# Binding the strands of a Greek key domain

How does a small protein grip a run of β-strands? Their backbones offer hydrogen bonds that demand precise geometry, while their side chains mix greasy groups that favor burial with arginines that favor water or an opposite charge. A binder has to satisfy all of these at once.

Our target is a beta/gamma crystallin 'Greek key' domain-containing protein from Actinomycetes: MIGYSGDNFTGTSWTFDADTPDLRNTGNNDQITSLRVRFNPATYFRITNATNGLALDSGGDVASGSSLKQWTWDGSPNLQWQAEAVGGGYYRLVNRTNGMVADGWGATDDGSPARQAPWNGGTNQQWTITHRGGDRYSLANRTTGLVLDGGGDVGSGSVTKQWTYGSSTNLLWTFTAQ

We start from this 65-residue minibinder: MSNYEFTPGYLLEPVFDNPDKEEIEIPLTELGVPDSMSDEEKIEYLKEKGKNPSFFAFIIELVLR

The two are predicted to dock like this:
């Protein structure tokens, strides 16, 4: 994490783990009131299901259309994803190992698998990330409106599904930067 | 609405809610840091919370007003 201070939205970068700059030299009575935050889109995330604790997993498969899995977190790049804005309020989720993106495949039925494919710009490969309380988010497919679904108490290797949004924590995910 | 906290997980909400913005300004009161803290107390609070290494996902500026 890098922080800095400045007047009128300008400033000097520093880390919070380093010596704090002397703010007394600002020349006025300004107080710290807010943070200005920028997100590094190259960040890789562990994306963990709120019910089952498993991380979204490419499985190392390079085949277009292969199902996304879930796996016990072990630090593998297969379990790490970039969330990159693609405009219009949508994101693509890019896997660290194979470079493919999460893809809804046009599926409209609850319980359908979520898949992965090389990026082609289609709306099936774009997702809305919505805060749902706490540190939890839903990921809704732009084409179908279905959300990523981890399911209940499932084991490593289980398929990640899609489902109509509802109150279940199966449908919610946390993002932890790596 | 839930109160934010100054953690890497909670900072993602305003980022994801504003995908077309390069940067977002968040009042410290929305992060559970009251205006009644001195600037020194605010800095110490943020430095302690900022030890979480997942904050490397963010570039954070202090805003003075």
């Amino acid at each position: 994490m890098i922080g800095y201070s400045g007047d009128n939205f300008t400033g000097t970068s520093w880390t919070f783990d380093a010596d704090t700059p002397d703010l007394r030299n600002t020349g006025n009575n300004d107080q710290i009131t807010s943070l200005r935050v920028r997100f590094n889109p190259a960040t890789y995330f562990r994306i963990t299901n709120a019910t089952n604790g498993l991380a979204l997993d490419s499985g190392g498969d390079v085949a277009s259309g292969s199902s996304l899995k879930q796996w016990t977190w072990d630090g593998s790049p297969n379990l790490q994803w970039q969330a990159e804005a693609v405009g219009g309020g949508y994101y693509r989720l890019v896997n660290r190992t194979n470079g493919m993106v999460a893809d809804g495949w046009g599926a409209t039925d609850d319980g359908s698998p979520a898949r992965q494919a090389p990026w082609n710009g289609g709306t099936n490969q774009q997702w809305t990330i919505t805060h749902r309380g706490g540190d939890r988010y839903s990921l809704a497919n732009r084409t179908t409106g279905l959300v990523l679904d981890g399911g209940g108490d499932v084991g490593s290797g289980s398929v990640t599904k899609q489902w109509t949004y509802g109150s279940s924590t199966n449908l919610l995910w946390t993002f932890t930067a790596q | 609405m839930s109160n934010y906290e100054f953690t890497p997980g909670y900072l993602l909400e305003p980022v994801f809610d504003n995908p077309d913005k390069e940067e977002i300004e968040i009042p410290l009161t929305e992060l559970g840091v009251p205006d009644s803290m001195s600037d020194e107390e605010k800095i110490e609070y943020l430095k302690e919370k900022g030890k979480n290494p997942s904050f490397f996902a963010f570039i954070i500026e202090l805003v003075l007003r």

Every structure and binding outcome here is a computational estimate, and none has been measured. Each candidate adds mutations to the parent, the best binder so far.

## The second strand and its surroundings

In the starting binder, Phe6 rests on target Leu35, and Val63 pairs its backbone with target Thr33 and Ser34 while touching Leu35 and Arg36. Can you tell me whether F6I + V63L improves affinity? No, predicted affinity drops sharply, and no reliable pose emerges. Leucine suits strands less well than valine, and isoleucine lacks phenylalanine's reach, so either mutation could be responsible.

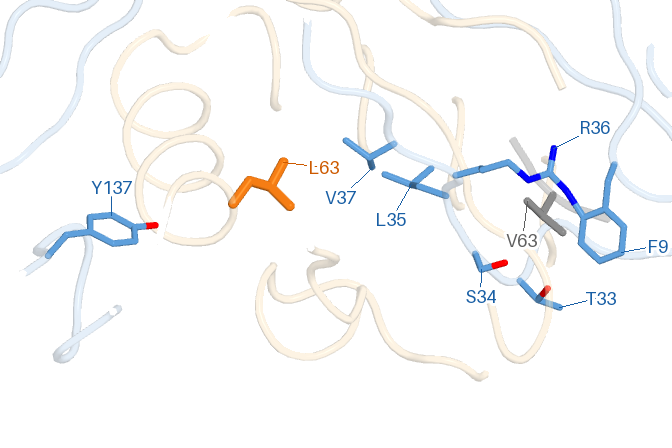
V63L overlaid near target Thr33 to Arg36, with the old side chain gray, the new one orange and target residues blue. Dashes in these pictures mark polar contacts in a single prediction; the discussion ignores those that don't recur across predictions.

Binder Phe56 has no steady partner, while Ile59 lies against target Arg38 and bonds to its backbone. Is F56D + I59D worth pursuing? Yes, it is predicted to bind better, and it becomes the parent. Asp56 grazes target Asn40 and Thr43, and Asp59 keeps the backbone bond. Negative charge near Arg38 may help, as may removing exposed grease, but neither aspartate shows a salt bridge.

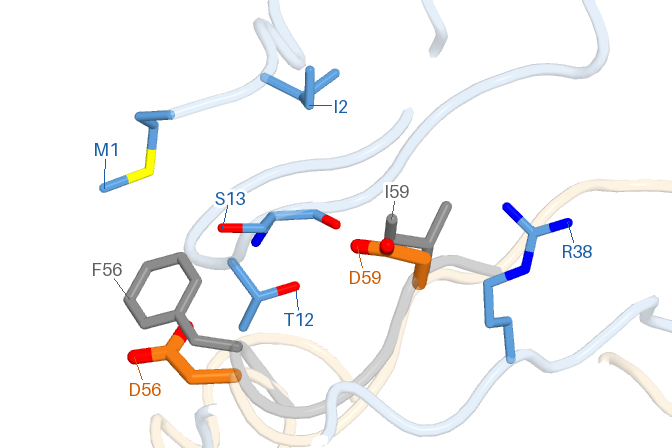
I59D and F56D with target Met1, Ile2, Thr12, Ser13 and Arg38.

Binder Phe58 sits against target Val37 and Phe39. Would you expect F58I to destabilise the complex? Yes, the model suggests so. Ile58 reaches only Val37, and binder Leu12 and Phe16 lose touch with target Phe45 and Phe175, respectively. Despite new contacts elsewhere, the smaller side chain probably leaves this hydrophobic cluster underfilled.

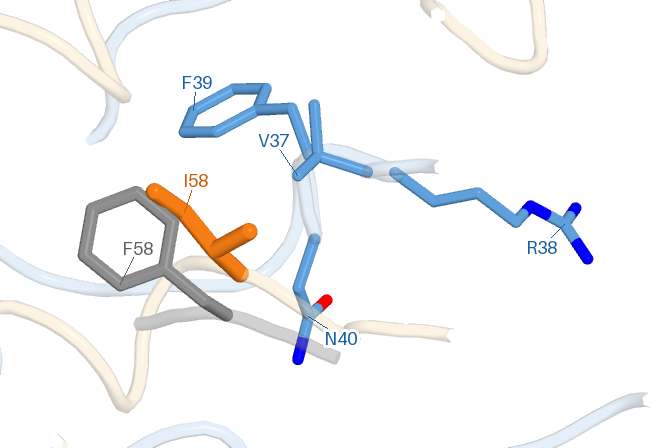
F58I with target Val37, Arg38, Phe39 and Asn40.

## The chain ends and helical contacts

Binder Asn3 lies in a loop with no lasting target contact. What does N3K do to binding? Essentially nothing, by prediction, so the parent stays. Lys3 finds no partner either, which probably explains the tolerance.

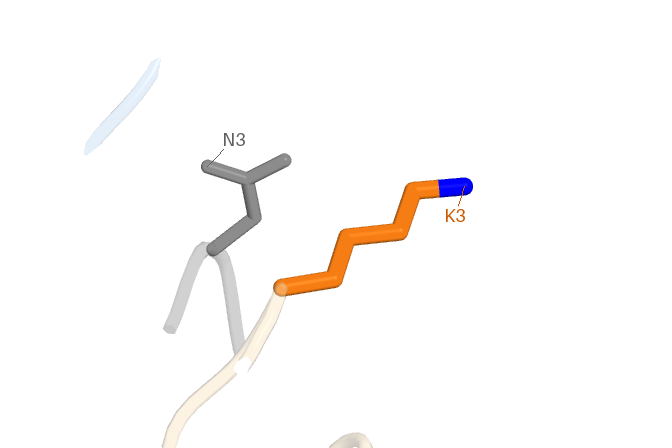
N3K in overlay, with no target residue close enough to draw.

Binder Glu13 hydrogen-bonds to target His131 and, through the backbone, to Tyr137. Pro27 only brushes target Thr33 and Ser34, and Phe55 has no regular contact. Does E13N + P27K + F55Y raise affinity? No, computed affinity falls steeply, leaving no trustworthy pose. Asparagine may be too short to reach His131, though losing a rigid proline could also matter.

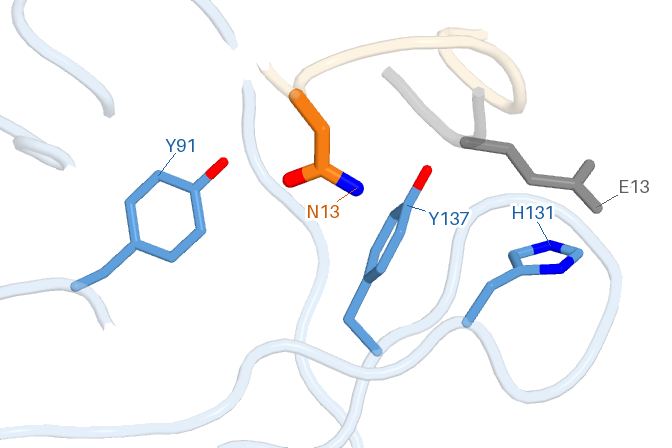
E13N overlaid near target Tyr91, His131 and Tyr137.

The binder's last residue, Arg65, pairs its backbone with target Gln31, touches Thr33 and sits near the like-charged Arg36. Is R65H worth taking further? Not for binding, which is predicted to stay about the same. His65 keeps the backbone bond but loses the Thr33 contact, and easing the repulsion brings no evident gain.

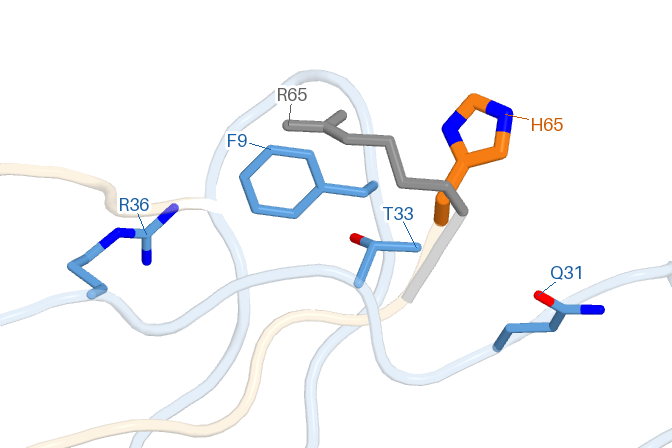
R65H with target Phe9, Gln31, Thr33 and Arg36.

Binder Asp39 touches target Arg24, Gln31 and Ile32, bonding to the Ile32 backbone. Asp56 skims target Asn40 and Thr43, and Asp59 pairs with Arg38. Would D39N + D56I + D59L destabilise the complex? Yes, severely in the model, which cannot place the binder with confidence. Three negative charges vanish, two of them near arginines. The starting binder docks with hydrophobic residues at 56 and 59, so Asp39 is a suspect, though it is never mutated alone.

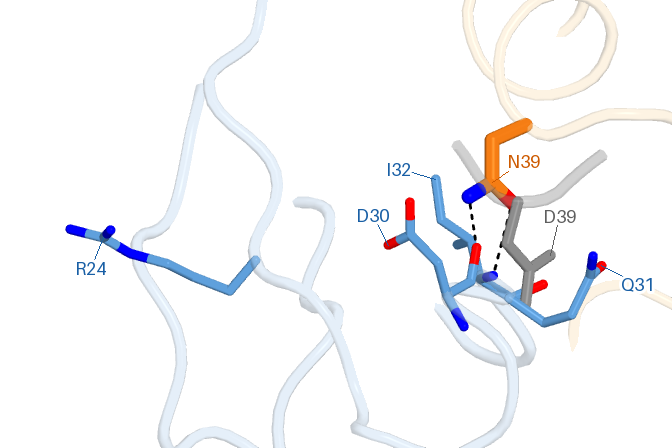
D39N with target Arg24, Asp30, Gln31 and Ile32.

Return to binder Arg65, beside target Gln31, Thr33 and Arg36. What follows from reversing its charge with R65E? Predicted binding is about unchanged, and the parent stands. The pose shifts, but Glu65 keeps the Gln31 bond and the Thr33 contact. Arginine, histidine and glutamate all fare alike, suggesting that this position works mainly through its backbone.

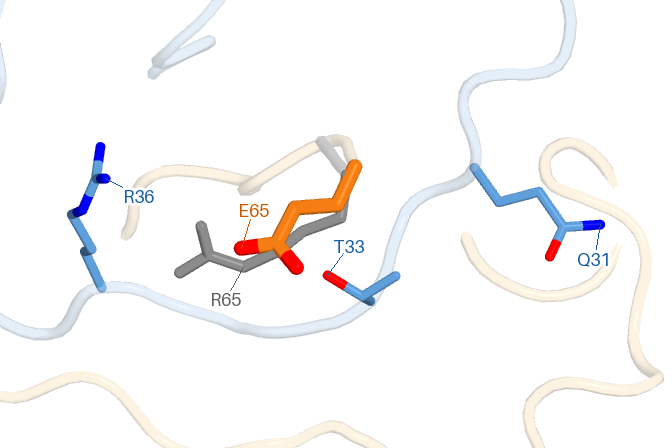
R65E with target Gln31, Thr33 and Arg36.

## The third helix and the edges of the interface

Binder Ser54 hydrogen-bonds to the backbone of target Ala177. Could you say whether S54F improves affinity? It does not, and predicted affinity declines. Phe54 leans on Ala177 without the bond, while binder Phe6 and Phe58 lose target Leu35 and Val37, respectively. Extra bulk seems a poor trade for a well-placed hydroxyl.

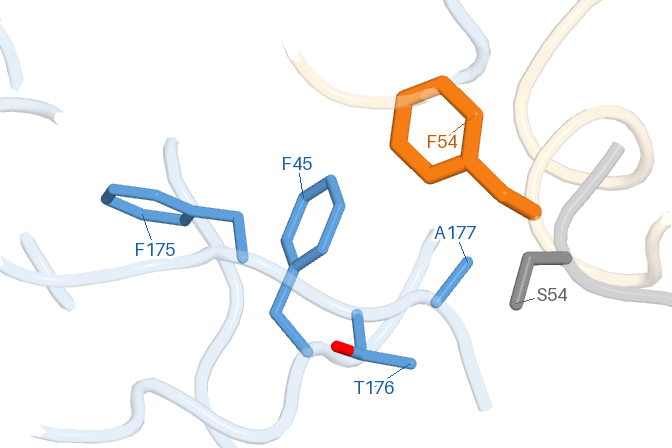
S54F with target Phe45, Phe175, Thr176 and Ala177.

Binder Lys42 touches target Ile32 and bonds to its backbone. Ala57 nestles against target Phe39 and Thr43, pairing with Asn40. Does K42L + A57V deserve pursuit? No, it is predicted to bind far worse, with no dependable pose. Leucine cannot replace lysine's side-chain hydrogen bond, and valine may crowd the alanine's niche, but we cannot separate the two effects.

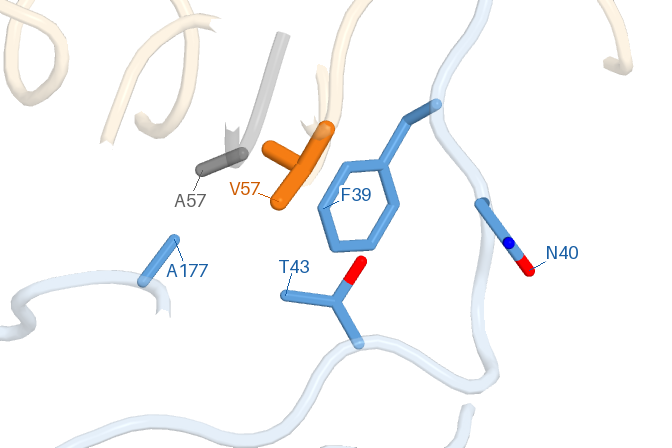
A57V with target Phe39, Asn40, Thr43 and Ala177.

Binder Gly9 barely meets target Tyr137, Ile26 pairs with Leu35, and Leu64 lies against Asp30, Gln31 and Ile32. Should G9N + I26V + L64A destabilise the complex? No, the complex is predicted to be stabilised, and this candidate becomes the parent. Asn9 reaches target Asp135, Val26 preserves the pairing, and Ala64 meets Phe9. Binder Phe6 and Leu46 also gain contact with target Phe16. The trimmed side chains may let the surfaces settle together, although no single mutation can claim the credit.

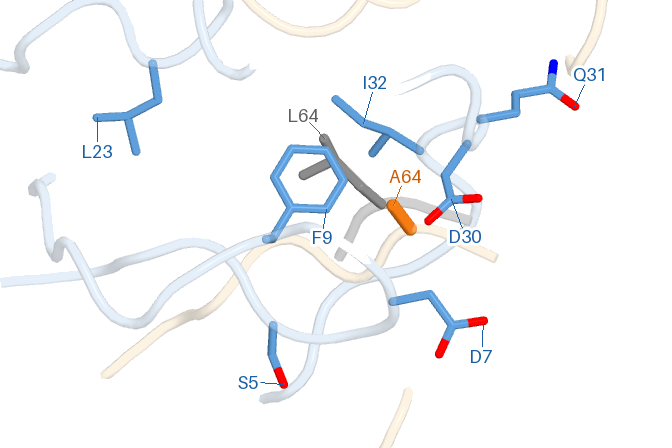
L64A with target Phe9, Asp30, Gln31 and Ile32.

## The first helix, the strands and the loops

Binder Leu12 rests on target Phe45 and Phe175, Glu22 grazes Val37 to Phe39, and Ser54 bonds to Ala177. How does L12A + E22Q + S54L affect binding? Modelled binding becomes much weaker, without a credible pose. Alanine probably leaves a gap beside the aromatic rings, a charge near Arg38 disappears, and leucine, like phenylalanine earlier, lacks serine's hydroxyl.

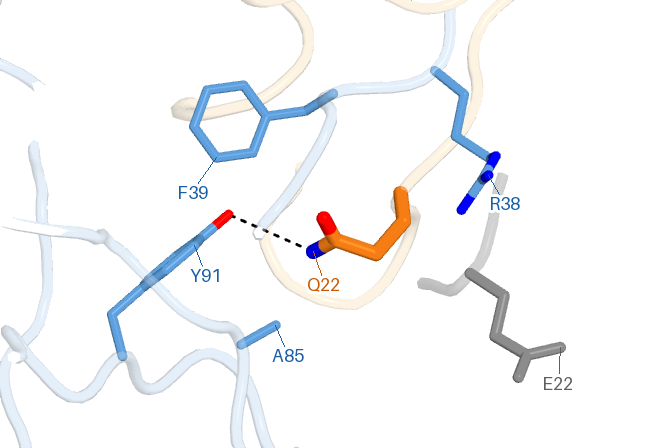
E22Q with target Arg38, Phe39, Ala85 and Tyr91.

Binder Ile24 pairs its backbone with target Val37, while Asn52 has no steady contact. Will I24P + N52D improve affinity? No, predicted affinity drops a long way. Pro24 retains a bond to Val37 and Asp52 finds no partner, but binder Asp20 and Ser54 lose their bonds to target Gly89 and Ala177. Proline has no amide hydrogen and may distort the strand, though the added charge could contribute.

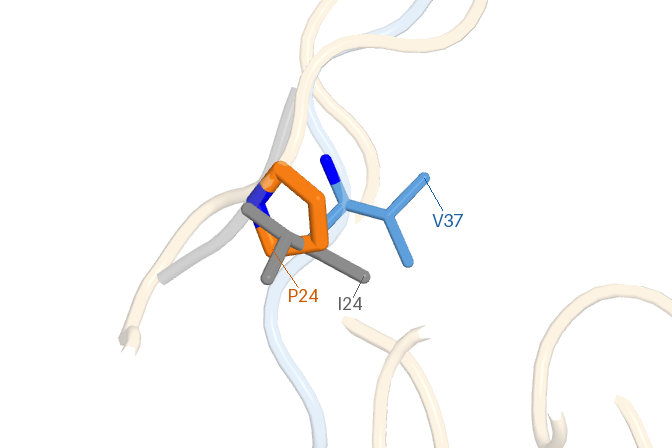
I24P with target Val37.

Binder Leu11 touches target Val37, Glu13 engages His131 and Tyr137, and Phe55 has no fixed partner. Is L11N + E13Q + F55D one to pursue? No, it is computed to bind much worse, and its pose is uncertain. Asparagine puts a polar group against a hydrophobic one. Both candidates that neutralise Glu13 fare badly, but both also replace Phe55, so the cause stays open.

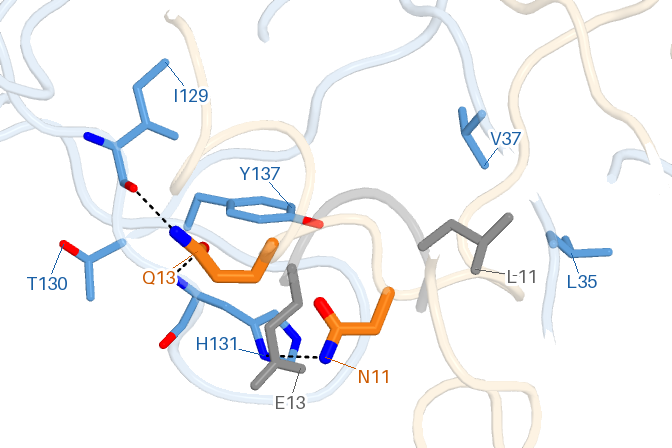
E13Q and L11N with target Leu35, Val37, His131 and Tyr137.

Binder Glu40 brushes target Arg24. Ile60 contacts target Ile2, Phe16 and Leu35 and pairs with Gly3, while Val63 pairs with Thr33 and Ser34. Do you expect E40V + I60T + V63P to destabilise the complex? Yes, the predicted loss is large, and no convincing pose remains. Proline probably interrupts the strand pairing, and threonine brings a hydroxyl into greasy surroundings.

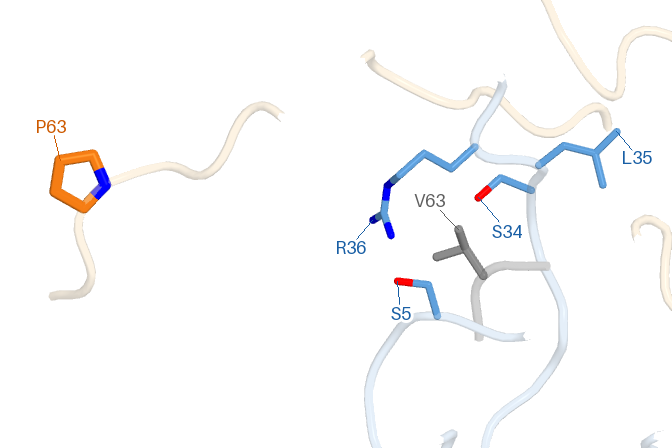
V63P overlaid near target Ser5, Ser34, Leu35 and Arg36.

Binder Val33 sits in a loop, without steady target contact. What consequence does V33I have? Predicted binding becomes much stronger, and we keep the mutation. Ile33 has no steady contact either, though binder Ala57 now touches target Phe39 and Glu61 loses Gly3. These contacts do not explain so large a gain; the extra carbon might improve the binder's internal packing.

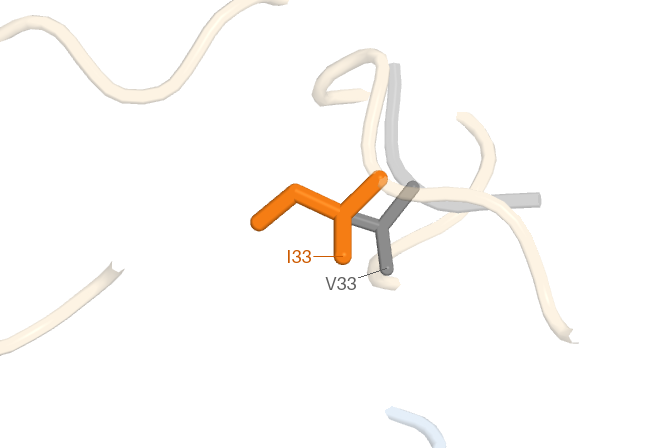
V33I, with no target residue close enough to draw.

## The whole interface

The best design carries G9N + I26V + V33I + F56D + I59D + L64A. Its modelled interface is confident, and it is predicted to bind far better than the start: MSNYEFTPNYLLEPVFDNPDKEEIEVPLTELGIPDSMSDEEKIEYLKEKGKNPSFDAFDIELVAR

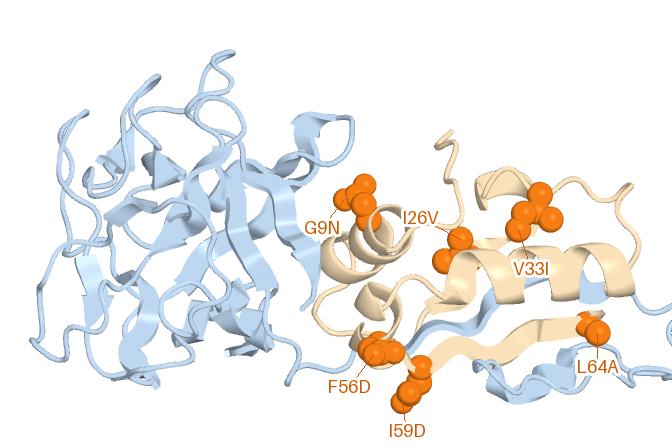
The final complex, with the target pale blue, the binder pale orange and the side chains that differ from the start as orange spheres.

So what does this target want? The predictions favor backbone pairing along target Gln31 to Asn40, supplied by binder positions 24, 26, 28, 57, 59, 61, 63 and 65. They favor hydrophobic side chains at binder 6, 11, 12, 16, 60 and 62, and an aromatic ring at 58, covering target residues such as Phe16, Leu35, Val37, Phe39 and Phe175.

Around that core, the preferred design places binder Glu23, Glu25 and Glu61 in salt bridges with target Arg36 or Arg38, and has aspartates at 56 and 59. It keeps hydrogen bonds from binder Glu13, Asp39, Lys42 and Ser54, along with isoleucine at 33. Binder positions 3 and 65 appear tolerant.

The predictions argue against shrinking Phe58 or putting bulk in place of Ser54. Less certainly, since those mutations come in groups, they also discourage prolines in the paired strands, polar groups in the hydrophobic patches and removing the binder's acidic residues.